# Edits to a minibinder against a KANL3/Tex30 hydrolase-like protein

The target is a KANL3/Tex30 alpha/beta hydrolase-like domain-containing protein from Actinomycetota.

Target sequence: MRDASIVTSSPFTKRNRPAGLVLTPGASADRDHHTLVAIDEALTDLPVLRLTLGTNRVPSAVKKIVAASEAFAAELGVSLDRLAYGGRSFGGRSCSVAVAEGLPAAALVLLSYPLHPPGKPDNLRVEHFPDIAVPTLFVSGRKDPFGTPDEFGEHVPAVAGPTTVEWVDGNHAPKNDAPVIEHVSAFLGY

Starting binder: MRYRVDLAALSPRDRETFRELMGMTPEELKRESDAGSATLSEEELMALLEVMRAEGIAVPYSRR

Co-folded model of the target and the binder:
Amino acid sequence: MRDASIVTSSPFTKRNRPAGLVLTPGASADRDHHTLVAIDEALTDLPVLRLTLGTNRVPSAVKKIVAASEAFAAELGVSLDRLAYGGRSFGGRSCSVAVAEGLPAAALVLLSYPLHPPGKPDNLRVEHFPDIAVPTLFVSGRKDPFGTPDEFGEHVPAVAGPTTVEWVDGNHAPKNDAPVIEHVSAFLGY
Amino acid sequence: MRYRVDLAALSPRDRETFRELMGMTPEELKRESDAGSATLSEEELMALLEVMRAEGIAVPYSRR
Repeated sequence: MRDASIVTSSPFTKRNRPAGLVLTPGASADRDHHTLVAIDEALTDLPVLRLTLGTNRVPSAVKKIVAASEAFAAELGVSLDRLAYGGRSFGGRSCSVAVAEGLPAAALVLLSYPLHPPGKPDNLRVEHFPDIAVPTLFVSGRKDPFGTPDEFGEHVPAVAGPTTVEWVDGNHAPKNDAPVIEHVSAFLGY
Repeated sequence: MRYRVDLAALSPRDRETFRELMGMTPEELKRESDAGSATLSEEELMALLEVMRAEGIAVPYSRR
């Protein structure tokens, strides 16, 4: 019997699902962050590039993401628009900026997206959302001080492409990877 | 309640991480660093500690 608490929903078919995923860490983290590793290990049929950004500046991160995506697509023998991009916090935000600026993409996977710094709800990182035309997943902790469910409800509709918003228990750094993996797997069709 | 984070005690790399998490421009960080510390609310401090401690970064602070 299927577990009723898990709703399988994907904007992709098996034929058109992303061919690879570039996955990036938050500030101070690298490619070995536990959530990135857990996603990579769990989605055995999806090639994942865990990419250390080496910078906390969005323009520099975007350059690294673009260069890595070109190399990864070439390695896989696919066009750039077959790759999904995403990551935690700063990394996911940098991917969303890259895509909004014209990086061809199949999807975005945004984990603990930092709508605003804690305590600064008017300092929003949403200006680029209207330029995101691809299917986009948001997975965030219900108690994340970088963005509440009400704030996501207010701002995510500005994304031009189809959006999926999923919630897990936790704050900005949810410790339990299992529900995050379940949401990413369902969204990507893996 | 307010807290003072000792920016001088952070490495340049860790101050840059602090800047990104708190949504500061480089100019804002320079001003706070020249003043010696940044003042944070309890909510701001807890969010900062949550992320930086998970990455093994010690954040020296004191109650204001």

All structures are computer models, and all binding effects are predicted from them rather than measured.

## Aspartate for Pro26, histidine for Ile57

Aspartate in place of binder Pro26, with histidine in place of Ile57, is predicted to be neutral. Asp26 forms a salt bridge with target Arg57, against which the proline rested, while position 57 of the binder makes no steady contact either way. The starting binder remains the template for further edits.

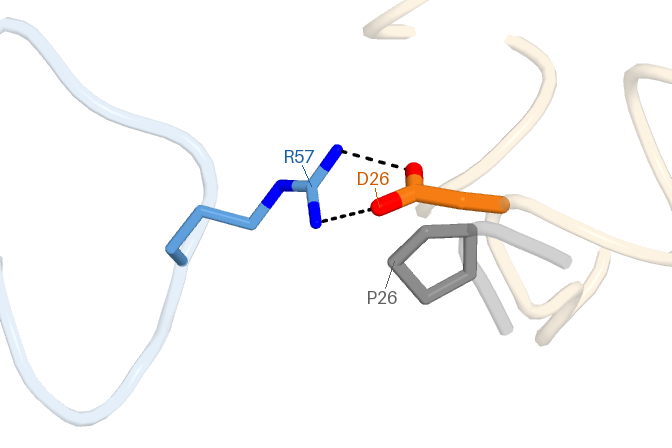
Pro26 (old side chain, gray) and Asp26 (new, orange) with target Arg57 (blue). Each close-up shows one of several predicted models, with close polar atoms joined by dashes; a bond that most other predictions lack is treated as absent in the text.

## Aspartate for Glu16, proline for Ala47

With aspartate in place of Glu16 and proline in place of Ala47, predicted affinity increases. In binder helix 1, the shorter acid keeps the salt bridge to target Arg57 and replaces packing against target Asn56 with a hydrogen bond. In helix 3, proline meets target Pro118 and Pro145, as alanine did. Neither edit is tested alone here, and both enter the template.

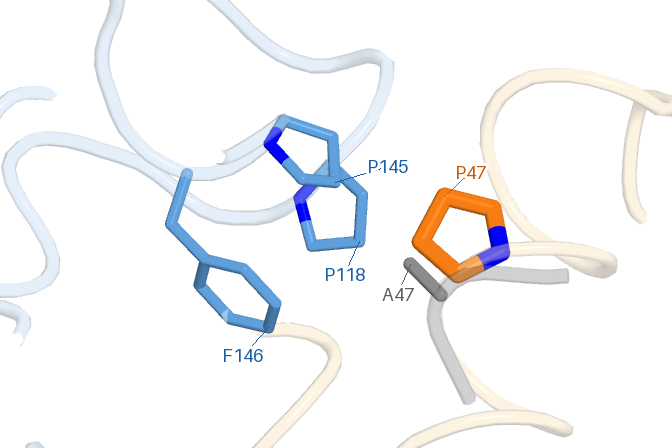
Proline in place of Ala47, with target Pro118, Pro145 and Phe146.

## Isoleucine for Glu20, glutamate for Met22

Isoleucine in place of Glu20 and glutamate in place of Met22, both in helix 1, are together expected to hurt. Ile20 still touches target Asn56 and Phe90 but cannot pair with Arg93. Glu22 gains a salt bridge to target Lys120, which apparently does not compensate.

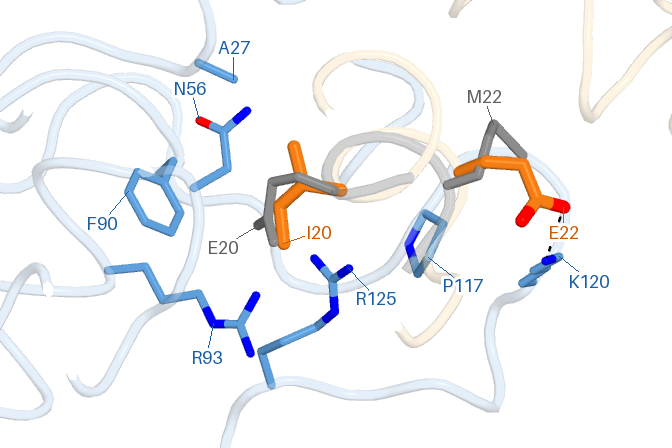
The Ile20 and Glu22 edits, with target Asn56, Phe90, Arg93 and Lys120.

## Isoleucine for Val51

Predicted affinity decreases with isoleucine in place of Val51 in helix 3. Both side chains lie against target Phe146 and His172, so the contacts do not explain the loss. There may be little room for an extra carbon.

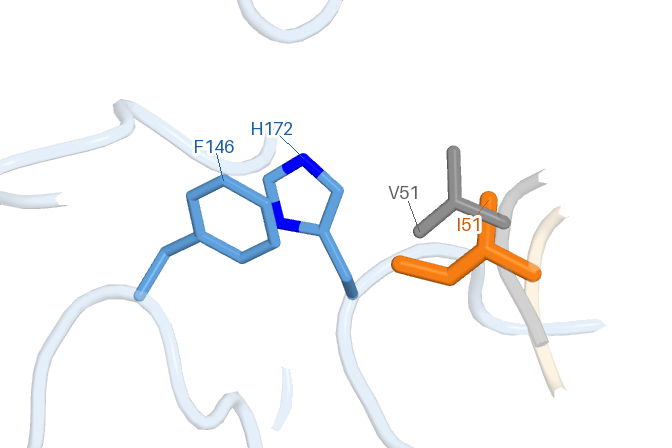
Isoleucine in place of Val51, with target Phe146 and His172.

## Aspartate for Glu50 and Glu55

Aspartate in place of both Glu50 and Glu55 in helix 3 is predicted to be beneficial. Asp50 keeps the hydrogen bond to target Asn171, while Asp55 trades packing against target Ser28 and Ala29 for a hydrogen bond to Ser28. Shorter acids may give up less freedom when they bond, though the two contributions cannot be separated. This mutant becomes the template.

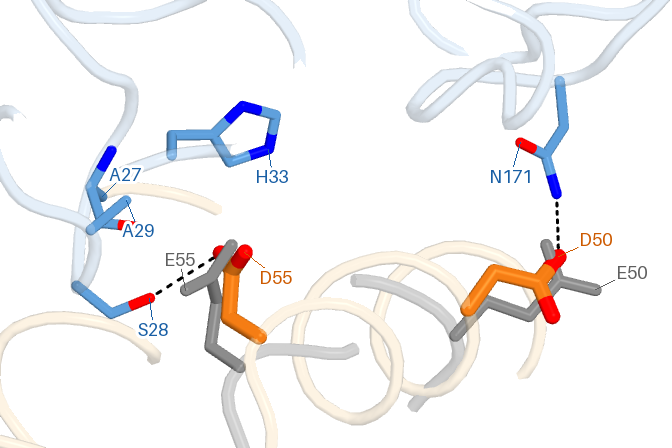
The Asp50 and Asp55 edits, with target Ser28, Ala29 and Asn171.

## Serine for Thr17, glutamine for Pro47

With serine in place of Thr17 and glutamine in place of Pro47, predicted affinity decreases sharply. Ser17, in helix 1, hydrogen-bonds to target Asn56 and the Ala27 backbone but lacks threonine's packing against Ala27. Gln47 loses target Pro118, and binder Leu21 loses target Phe146. The lost nonpolar contacts seem to outweigh the new polar ones.

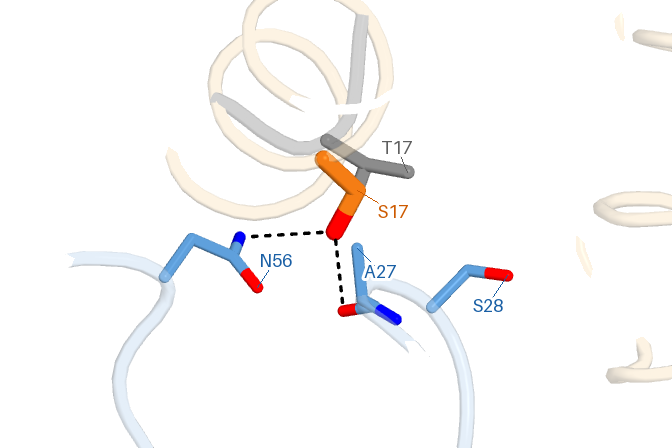
Serine in place of Thr17, with target Ala27, Ser28 and Asn56.

## Leucine for Arg13

Leucine in place of Arg13 in helix 1 is predicted to be strongly deleterious. The arginine has no steady target partner, and the mutant gains backbone hydrogen bonds linking Leu13 to target Asn56 and Glu20 to target Arg125. These contacts leave the decline unexplained.

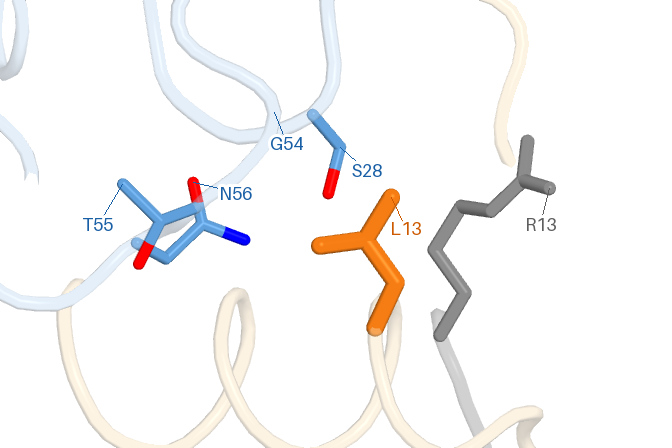
Leucine in place of Arg13, with target Ser28, Gly54, Thr55 and Asn56.

## Histidine for Gly23, tyrosine for Asp50

Histidine in place of Gly23, combined with tyrosine in place of Asp50, is expected to hurt considerably. The loop glycine only grazes target Pro117, Asn123 and Arg125, whereas histidine rests against all three and hydrogen-bonds to the last two. However, neighboring binder Met22 loses target Pro118 and Lys120, and Tyr50 touches target Asn171 without the hydrogen bond. Either edit could be responsible.

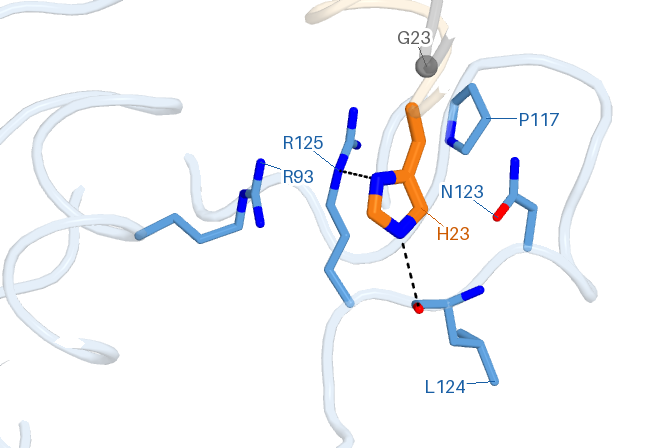
Histidine in place of Gly23, with target Pro117, Asn123 and Arg125.

## Alanine for Pro47

Alanine in place of Pro47 restores the starting residue, and predicted affinity increases. Contact with target Pro118 and Pro145 persists, and binder Asp50 gains packing against target Asn171. Alanine probably suits helix 3 better, since proline cannot donate a backbone hydrogen bond. This suggests that the earlier paired gain came from Asp16. Ala47 joins the template.

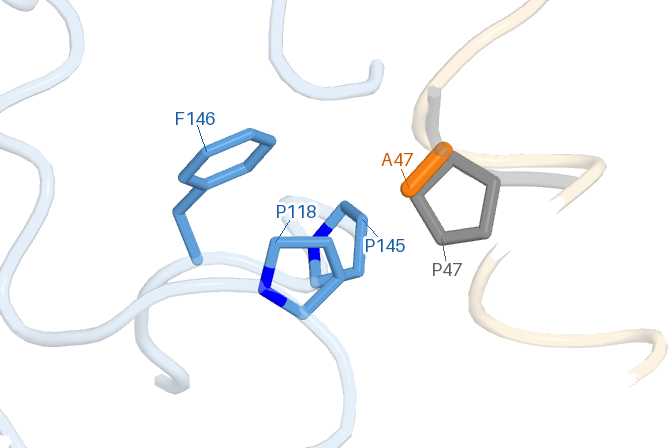
Alanine in place of Pro47, with target Pro118, Pro145 and Phe146.

## Tyrosine for Arg19, alanine for Val51

Tyrosine in place of Arg19 and alanine in place of Val51 bring a large decrease in predicted affinity. The mutant cannot be placed reliably on the target, so its contacts are unknown. In the template, Arg19 hydrogen-bonds to the backbone of target Asn56, despite the like charge of nearby Arg57, and Val51 meets target His172. Losing either interaction could matter.

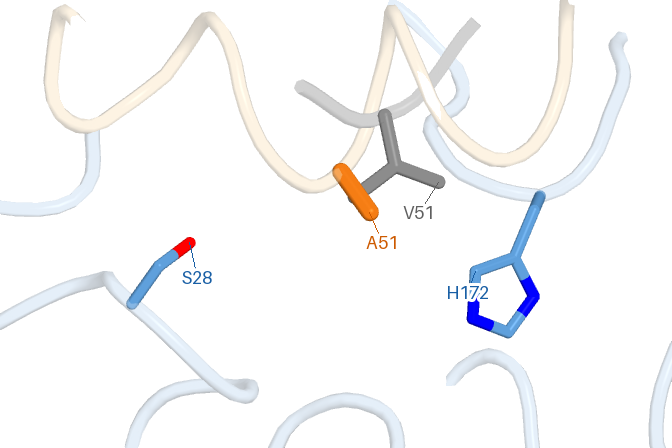
Alanine in place of Val51, with target Ser28 and His172.

## Tryptophan for Leu21

Tryptophan in place of Leu21 in helix 1 is expected to hurt badly. Leucine only brushes target Pro117, Pro118 and Phe146, while tryptophan presses against Ala27, Ser89, Phe146 and His172. Binder Thr17 loses its hydrogen bond to target Ala27, and binder Ile57 loses target Ser28, suggesting that the bulky ring disturbs the fit along this target loop.

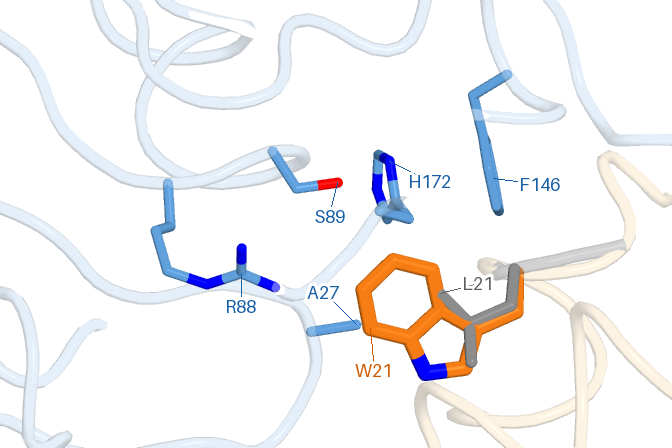
Tryptophan in place of Leu21, with target Ala27, Ser89, Phe146 and His172.

## Serine for Glu20, isoleucine for Leu21

Serine in place of Glu20, with isoleucine in place of Leu21, is predicted to be highly deleterious. No dependable bound arrangement emerges. Small, uncharged serine is unlikely to replace glutamate's salt bridge to target Arg93 or its packing against Ala27, Asn56 and Phe90, though isoleucine may also contribute.

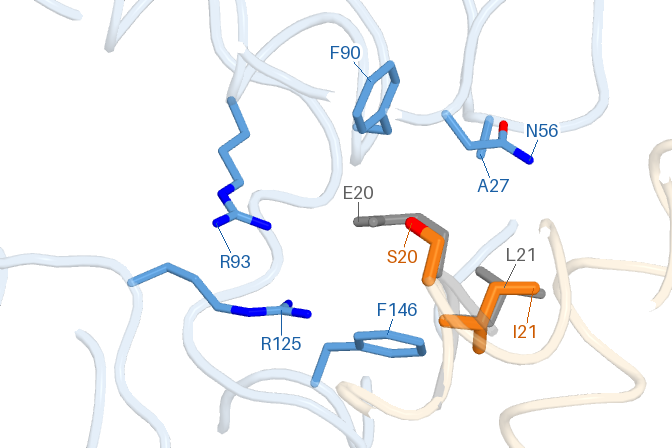
The Ser20 and Ile21 edits, with target Phe90, Arg93 and Phe146.

## Tyrosine for Glu44

Predicted affinity decreases steeply with tyrosine in place of Glu44 in helix 3. Glutamate skims target Pro118, Gly119 and Lys120, whereas tyrosine lies against Pro118, Gly119 and Pro145 and hydrogen-bonds to the Gly119 backbone. The ring may displace more useful contacts: binder Ala47 loses target Pro118, Thr17 its bond to target Ala27, and Asp50 its packing against target Asn171.

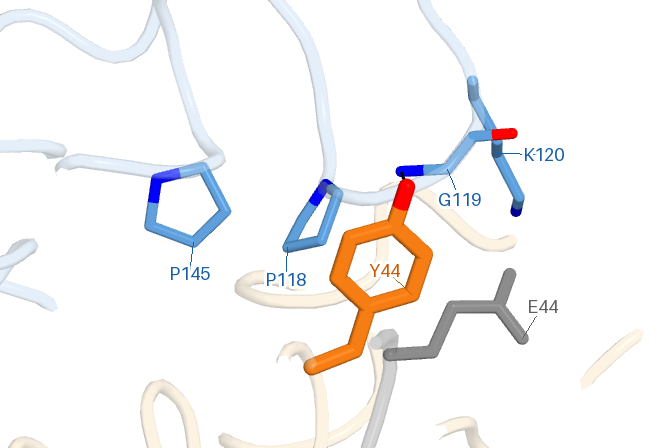
Tyrosine in place of Glu44, with target Pro118, Gly119, Lys120 and Pro145.

## Aspartate for Glu20, histidine for Glu44

Together, aspartate in place of Glu20 and histidine in place of Glu44 are expected to hurt greatly. The modelled complex is too uncertain to assign contacts. Aspartate may be too short to reach target Arg93, and histidine removes a negative charge near target Lys120.

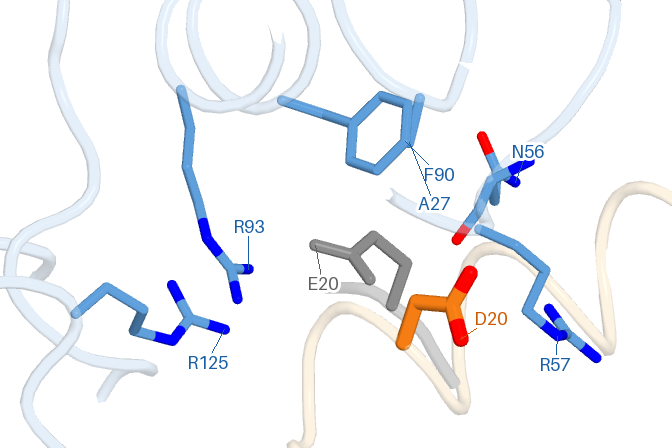
The Asp20 edit, overlaid on the template's pose, with target Asn56, Phe90 and Arg93.

## Asparagine for Glu44

Asparagine in place of Glu44 is predicted to be strongly deleterious. Asn44 settles against target Pro118, which binder Ala47 loses. Binder Thr17 switches its hydrogen bond from target Ala27 to Ser28, and Asp55 loses its own to Ser28, although Asp50 gains a salt bridge to target Lys175. Asparagine is small, so lost charge or competition for Pro118 fits the edits at position 44 better than bulk does.

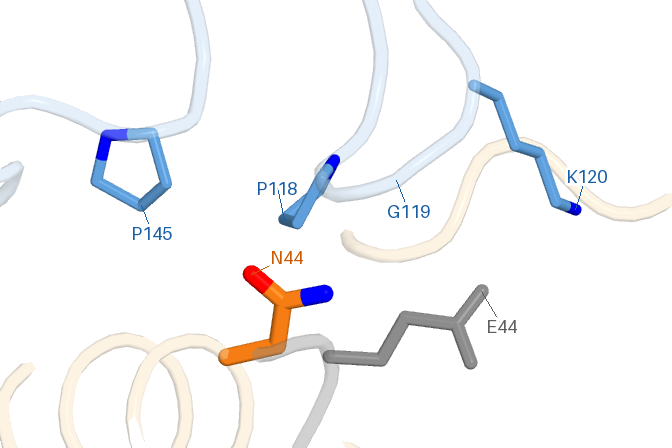
Asparagine in place of Glu44, with target Pro118, Gly119, Lys120 and Pro145.

## Aspartate for Glu20, tyrosine for Leu21

With aspartate in place of Glu20 and tyrosine in place of Leu21, predicted affinity decreases greatly. The mutant's position on the target is unresolved. A weakened link to target Arg93 and crowding by the aromatic ring are both plausible causes.

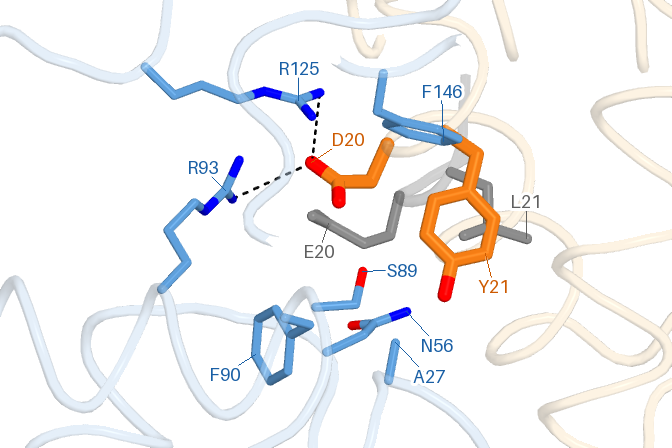
The Asp20 and Tyr21 edits, with target Ser89, Phe90, Arg93 and Phe146.

## The final design and what the predictions favor

The best design carries aspartate in place of Glu16, Glu50 and Glu55. Its predicted affinity is far above that of the starting binder, and its interface is modelled with confidence.

Final binder: MRYRVDLAALSPRDRDTFRELMGMTPEELKRESDAGSATLSEEELMALLDVMRADGIAVPYSRR

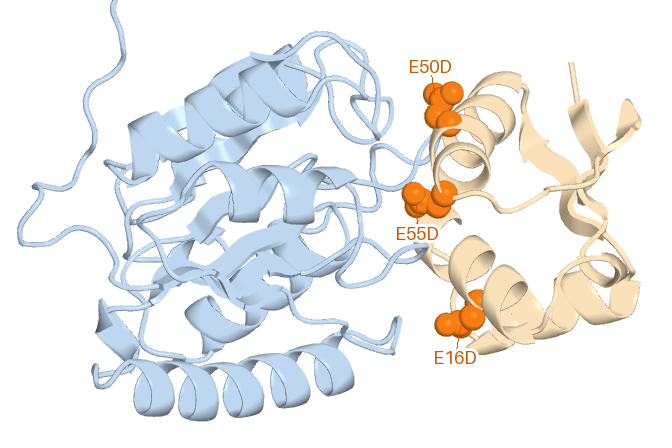
The final complex, with the target pale blue, the binder pale orange and side chains that differ from the start as orange spheres.

The predictions favor a binder that meets this largely loop-built site with well-placed acids and compact side chains on helices 1 and 3. Short acids suit position 16, facing target Asn56 and Arg57, and positions 50 and 55, facing target Asn171 and Ser28. Position 20 appears to need the longer glutamate to pair with target Arg93, although it is never edited alone.

Close packing is favored from alanine at 47, against target Pro118 and Pro145, and valine at 51, against target His172. Binder Thr17, Arg19 and Met22 add hydrogen bonds to target Ala27, Asn56 and Lys120, respectively, though the case for keeping them rests on paired edits.

The predictions also favor retaining binder Arg13, Leu21 and Glu44, despite their scant contact. They disfavor proline at 47, a larger residue at 51, aromatic rings at 21 or 44, and loss of the charge at 44. On this target, new contacts made at the expense of existing ones are often expected to hurt.